The target was a bacterial AtuA-like ferredoxin-fold domain-containing protein, with the sequence: MSKILLRELAHARSGDKGNTVNIGLFPYRAEHYELLKEQVTAERVKEHFAGLVEGEVARYEVPNINAFNFVLRGALNGGASRSLRSDNLGKCFGAAILRMQVEFEGN

The starting design was an 89-residue minibinder: SDDMSEEAAEEFNKFLDKFFEKELKKLEKEGDEEKYKQLEKLEAIWNTYVWGQGKPITYKKFMELIKDEKGNEEPKELKKAAEEYVKNN

The site lay mainly on the target's β-strands. Target residues Phe26, Tyr60, Val62 and Val71, with Ile65 in a loop, offered nonpolar surface, interspersed with the polar Asn22 and Asn69 and accompanied by the basic Arg13, Lys17 and Arg73. The binder engaged this surface chiefly through helix 2, while its helix 1 reached the target's Lys17.

All structures, and all judgements of whether a mutation strengthened, weakened or preserved binding, were computed rather than measured. Each variant was made from, and compared with, the best design so far, termed the reference.

## Variant 1: K41L

Introducing K41L into the binder greatly decreased its predicted affinity for the target. Lys41, in helix 2, had rested against the target's Tyr60. With leucine, the complex could not be modelled with confidence, so no new contacts could be assigned. The shorter, branched and uncharged side chain may have been a poor substitute for lysine beside the aromatic ring.

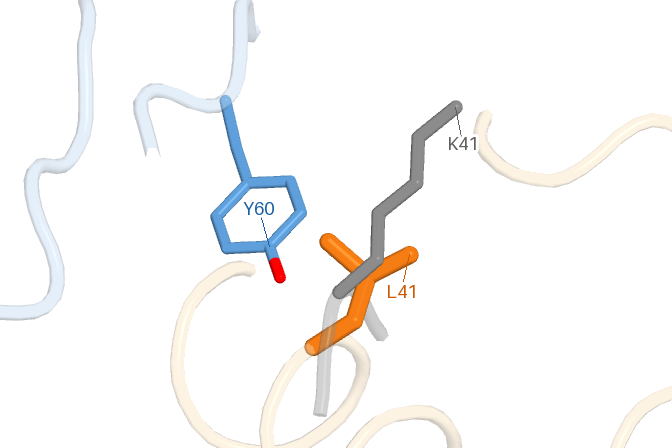
K41L beside target Tyr60, with the old side chain in gray, the new one in orange and the target residue in blue. Each close-up shows one of several predicted models, with close polar atoms joined by dashes; the text counts only contacts that most of the models share.

## Variant 2: E21N

The predicted outcome for E21N, relative to the reference, was essentially a draw. Glu21, in helix 1, had lain against the target's Lys17, and asparagine formed a hydrogen bond to the same residue. A negative charge therefore seemed unnecessary here. The starting design remained the reference.

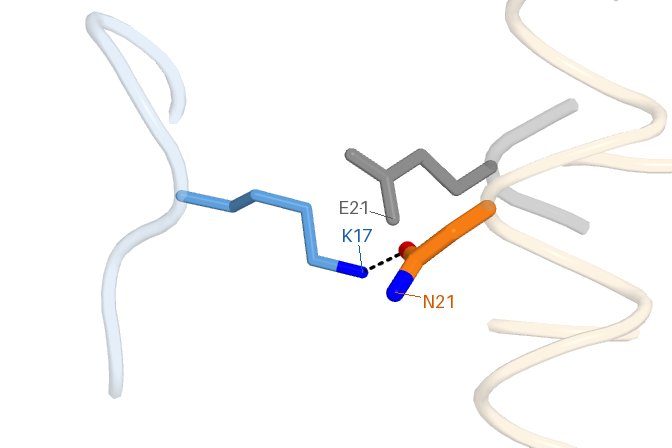
E21N beside target Lys17.

## Variant 3: A44Q

The sequence containing A44Q was predicted to bind the target more loosely. Ala44, in helix 2, sat against target Tyr60 and Asn69. Glutamine kept both contacts, reached target Val71 and hydrogen-bonded to target Asn22. These additions did not pay off, perhaps because a long polar side chain was costly to accommodate where a methyl group had sufficed.

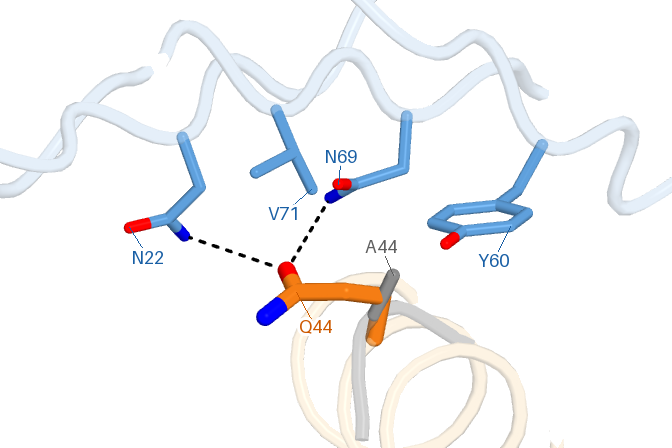
A44Q among target Asn22, Tyr60, Asn69 and Val71.

## Variant 4: T48E

T48E rendered the binder far less potent in predicted binding. Thr48, in helix 2, had combined packing against target Phe26 and Val62 with a hydrogen bond to target Asn69. Glutamate retained these, spread onto the target's Gly24, Ile65 and Ala67, and hydrogen-bonded to its backbone at Leu25 and Phe68. The likely cost was removing water from a carboxylate in largely nonpolar surroundings, with no salt bridge in return.

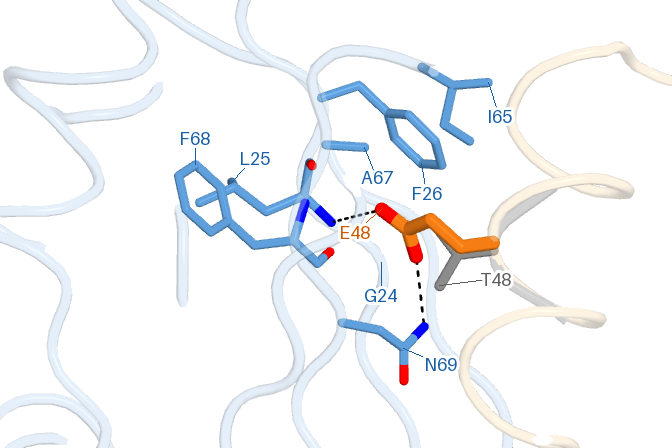
T48E with target residues including Leu25, Phe26, Ile65, Phe68 and Asn69.

## Variant 5: P75A

There was reason to expect that P75A made binding stronger. Neither proline nor alanine at this position in helix 4 kept a persistent contact with the target. Elsewhere, the binder's Tyr36 came to lie against target Arg73, and its Glu33 formed a salt bridge to that arginine, although it also approached the like-charged target Glu56. Alanine generally suits helices better than proline, so the benefit may have come through the binder's fold. This variant became the reference.

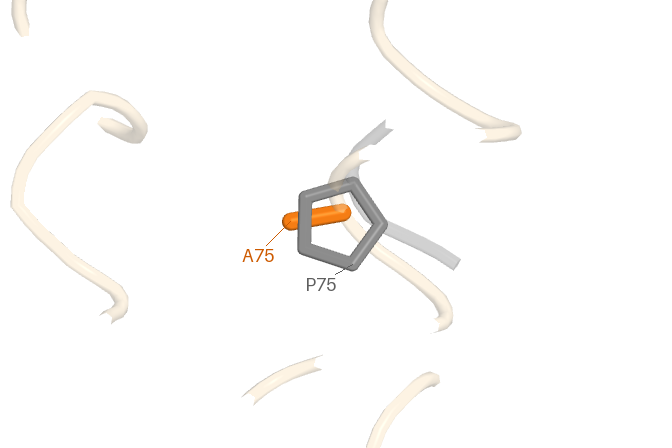
P75A, with no target residue near enough to be drawn.

## Variant 6: N47H

Owing to N47H, the modelled complex weakened. Asn47, in helix 2, had only grazed the target's Asn22, and histidine found no lasting partner. The salt bridge from binder Glu33 to target Arg73 was also lost. The larger ring may have disturbed the seating of the helix without contributing an interaction of its own.

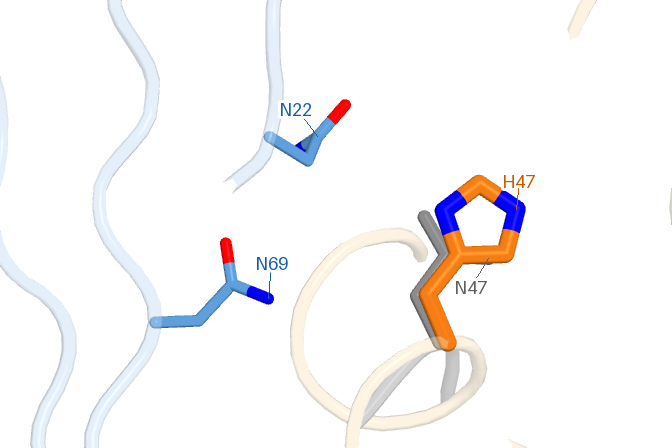
N47H near target Asn22 and Asn69.

## Variant 7: W46Q

Introducing W46Q increased the binder's predicted affinity. Although position 46 belonged to helix 2, neither tryptophan nor glutamine engaged the target consistently, and the salt bridge between binder Asp17 and target Lys17 disappeared. The contacts thus did not explain the gain. W46Q was carried forward alongside P75A.

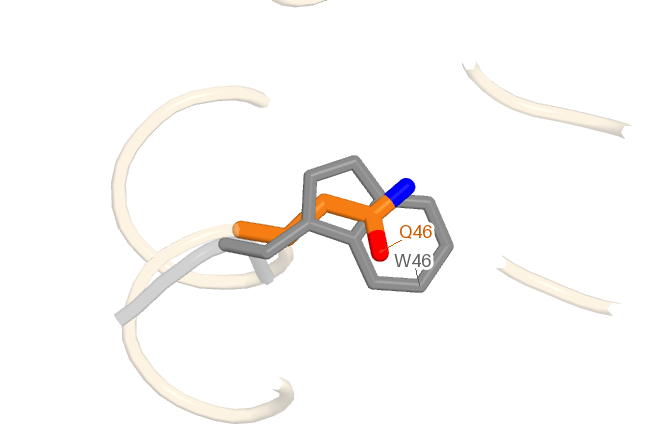
W46Q, with no target residue within drawing distance.

## Variant 8: K41Y

Against the new reference, the computed outcome for K41Y was a loss. Tyrosine lay against target Tyr60, as lysine had, but the binder's Ile45 parted from target Val62, while its Leu65, in helix 3, met target Ile65. This redistribution suggested that the bulky ring had shifted the binder on the target surface.

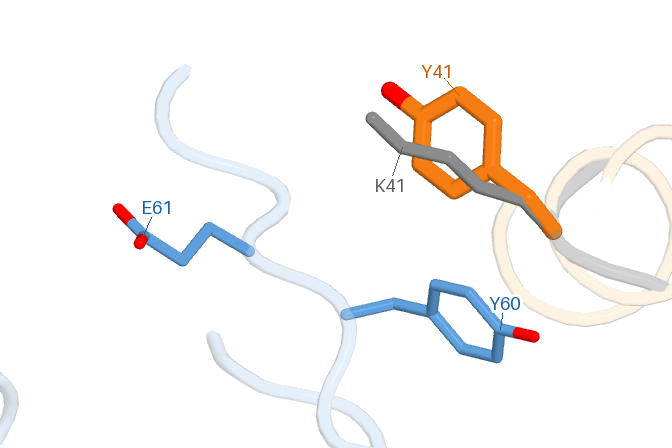
K41Y beside target Tyr60 and Glu61.

## Variant 9: E43I

The sequence containing E43I was predicted to bind much more loosely. In the reference, Glu43 of helix 2 formed a salt bridge with target Lys17, whereas isoleucine made no sustained contact. Binder Glu40 also lost its packing against target Tyr60 and Val71, as did binder Ile45 against target Val62. A new hydrogen bond from binder Asn47 to target Asn22 did not compensate. The charge pair may have helped to hold the whole helix in place.

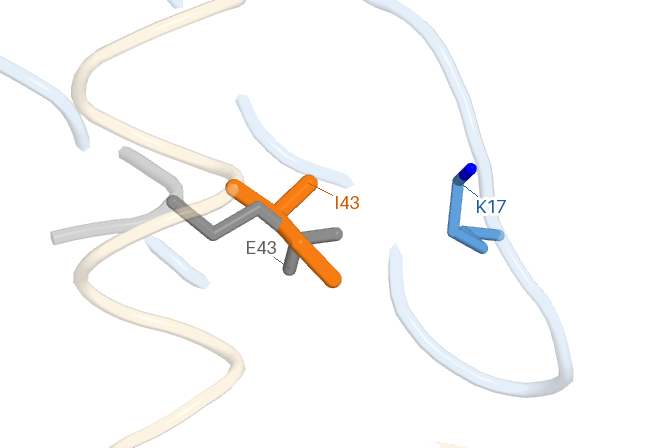
E43I beside target Lys17.

## Variant 10: K41A

K41A rendered the binder much less potent at binding the target, according to the prediction. Alanine still touched target Tyr60, but packing was lost between binder Tyr36 and target Arg73, and between binder Ile45 and target Val62. Merely touching the target's tyrosine was evidently insufficient, and lysine's length, flexibility or charge may have supported the neighbouring contacts.

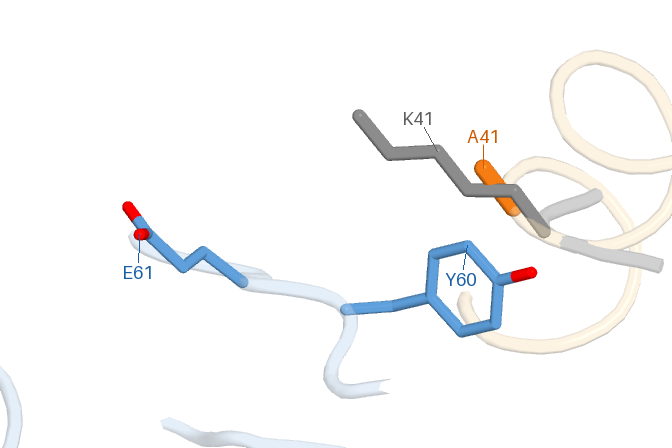
K41A beside target Tyr60 and Glu61.

## Variant 11: A44Q

There was reason to expect that A44Q, now in the W46Q/P75A background, again made binding weaker. Glutamine kept alanine's contacts with target Tyr60 and Asn69 and added target Val71, this time hydrogen-bonding to Asn69. Binder Glu33 lost its salt bridge to target Arg73. A loss in both backgrounds, despite different hydrogen bonds, supported the inference that glutamine was too long or too polar for this position.

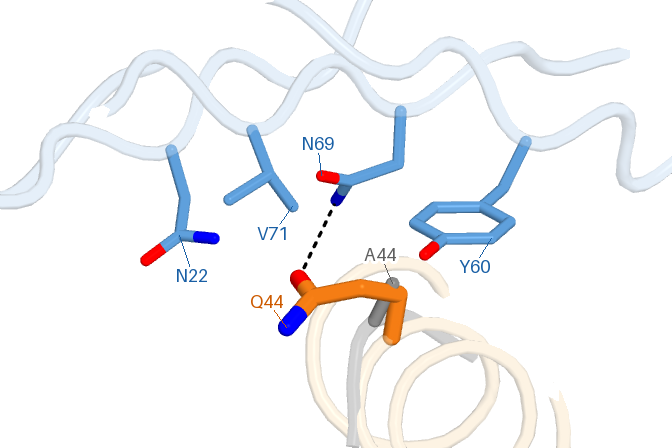
A44Q with target Asn22, Tyr60, Asn69 and Val71.

## Variant 12: E33D

As a result of E33D, the complex was predicted to weaken. Glu33, in helix 2, had paired with target Arg73 while lying near the like-charged target Glu56. Aspartate, shorter by one methylene group, maintained neither contact. Conserving the charge apparently achieved little without the reach, and any relief from repulsion did not make up the difference.

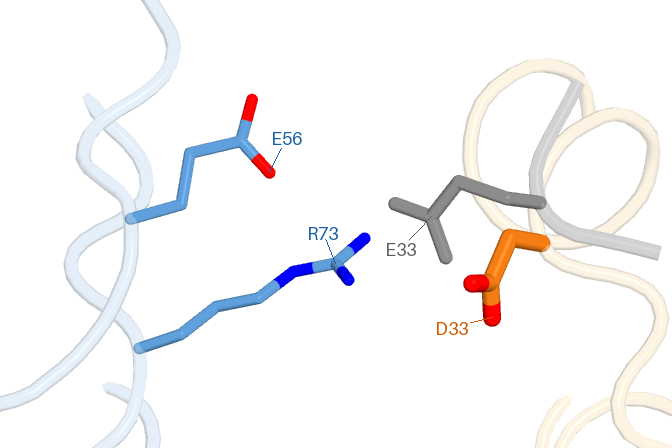
E33D near target Glu56 and Arg73.

## Variant 13: W51L

Introducing W51L raised the predicted affinity for the target. Trp51, in helix 2, had covered the target's Arg13, Ser14, Gly15, Asn22, Ile23, Gly24 and Phe26, of which leucine retained only Arg13, Ser14 and Asn22. Polar contacts formed elsewhere: binder Asp17 regained its salt bridge to target Lys17, binder Asn47 hydrogen-bonded to the same lysine, and binder Tyr36 hydrogen-bonded to target Arg73.

Against these gains, binder Glu33 lost its salt bridge to target Arg73, and binder Tyr49 left target Ile65. The smaller hydrophobic side chain may have let the helix settle more favourably, although it covered less of the target itself. W51L joined W46Q and P75A in the reference.

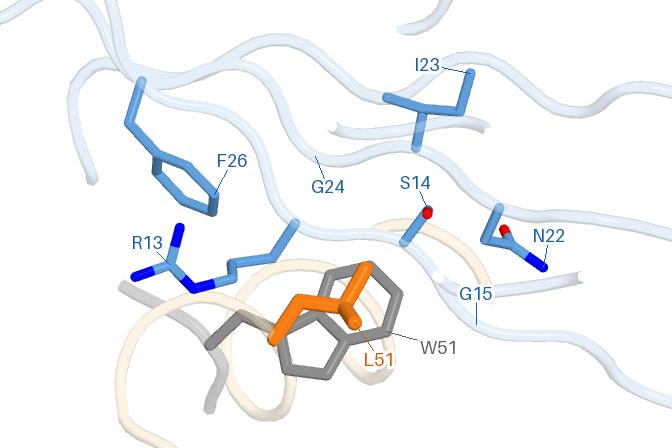
W51L with target residues including Arg13, Ser14, Asn22 and Phe26.

## Variant 14: D17N

Compared with this reference, the predicted outcome for D17N was neither a gain nor a loss. The salt bridge from Asp17, in helix 1, to target Lys17 became a neutral hydrogen bond, and binder Tyr36 lost its hydrogen bond to target Arg73. As at binder position 21, an amide appeared to serve about as well as an acid. The mutation was not retained.

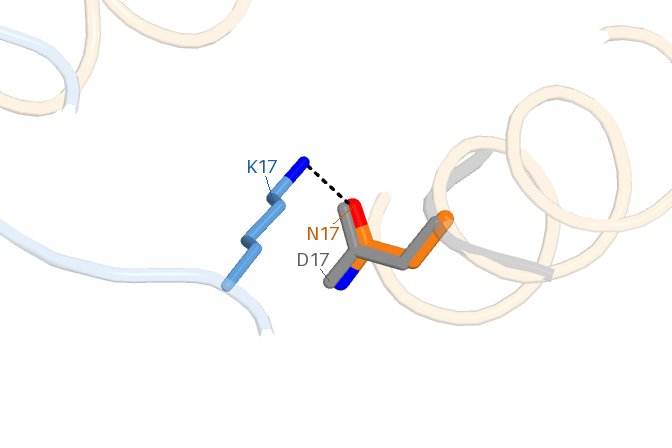
D17N beside target Lys17.

## Variant 15: N47L

The sequence containing N47L was computed to bind about as tightly as the reference, which stayed in place. Binder Asn47 had by now both packed against and hydrogen-bonded to target Lys17 and Asn22, whereas leucine kept only the packing against Asn22. Those hydrogen bonds probably offered little net benefit, as can happen when water supplies equally good partners.

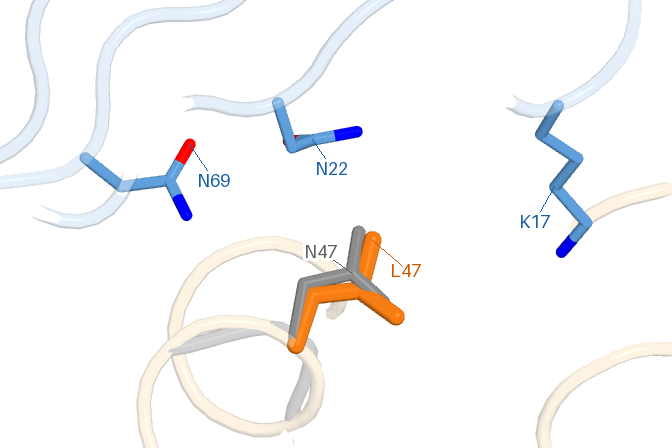
N47L among target Lys17, Asn22 and Asn69.

## Variant 16: A44V

A44V left the binder's predicted potency about the same and was not adopted. Valine, like alanine, sat against target Tyr60 and Asn69. Hydrogen bonds appeared from binder Lys41 to the backbone of target Glu61, and from binder Asn47 to target Asn69. Meanwhile, binder Asp17 lost its salt bridge to target Lys17, and binder Tyr36 disengaged from target Arg73. The position seemed to accept a compact nonpolar side chain more readily than glutamine.

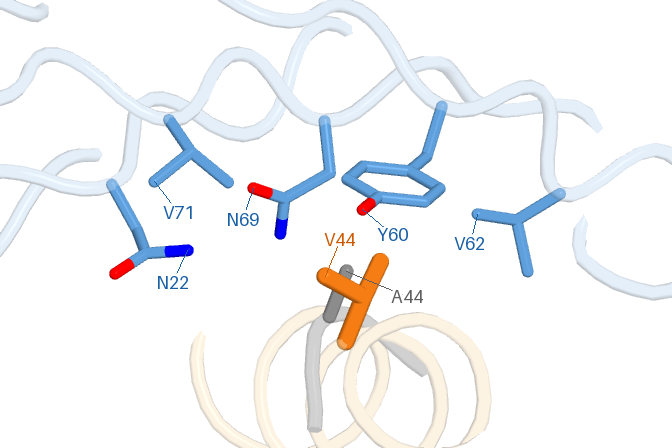
A44V among target Asn22, Tyr60, Val62, Asn69 and Val71.

## Variant 17: K41Y

There was reason to expect that K41Y, with W51L now present, made binding neither stronger nor weaker. Tyrosine again took over lysine's contact with target Tyr60, and binder Ile45 again left target Val62. Binder Tyr36 also lost its hold on target Arg73. The contacts did not reveal why a previously harmful mutation was now tolerated, although the backgrounds differed only at position 51. The reference was unchanged.

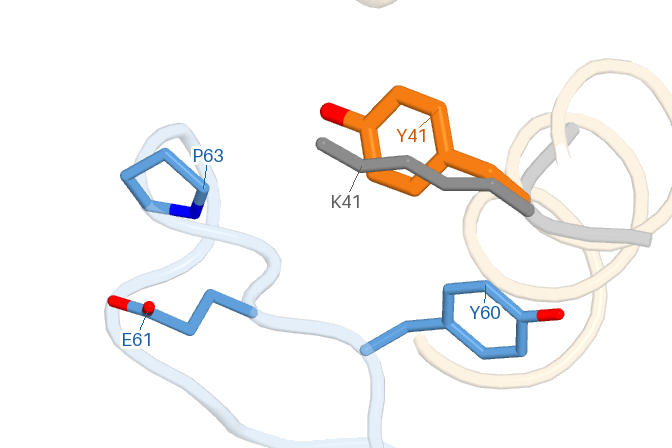
K41Y beside target Tyr60, Glu61 and Pro63.

## The resulting design and the target's preferences

The best design carried W46Q/W51L/P75A and was predicted to bind far better than the starting design, through a confidently modelled interface. Its sequence was: SDDMSEEAAEEFNKFLDKFFEKELKKLEKEGDEEKYKQLEKLEAIQNTYVLGQGKPITYKKFMELIKDEKGNEEAKELKKAAEEYVKNN

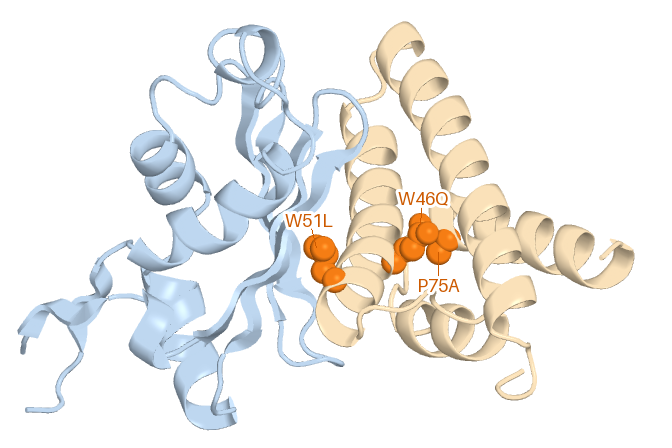
The whole final complex, with the target in pale blue, the binder in pale orange and the side chains that differ from the start as orange spheres.

The predictions favoured a helix laid against the target's strands, with compact side chains at the centre. Binder position 44 suited alanine or valine against target Tyr60 and Asn69, but not glutamine. At position 48, threonine matched the target's nonpolar Phe26, Val62 and Ile65 while hydrogen-bonding to its Asn69, and glutamate was strongly disfavoured. Leucine was preferred to tryptophan at position 51. At all three positions, the side chain that touched more of the target fared worse. Binder Ile45 and Leu65 supplied further nonpolar packing, although neither was varied.

Around this centre, the predictions favoured long charged side chains, above all binder Glu43 opposite target Lys17 and binder Lys41 along target Tyr60. Isoleucine at 43 and leucine or alanine at 41 were very costly, and tyrosine at 41 was at best neutral. Target Arg73 was held by binder Tyr36 and Glu40, both left untested, and shortening binder Glu33 was harmful while it shared that role. Binder positions 17 and 21 tolerated asparagine, and position 47 tolerated leucine, although histidine was disfavoured in an earlier background. Outside the contact surface, the predictions favoured glutamine over tryptophan at binder position 46 and alanine over proline at position 75.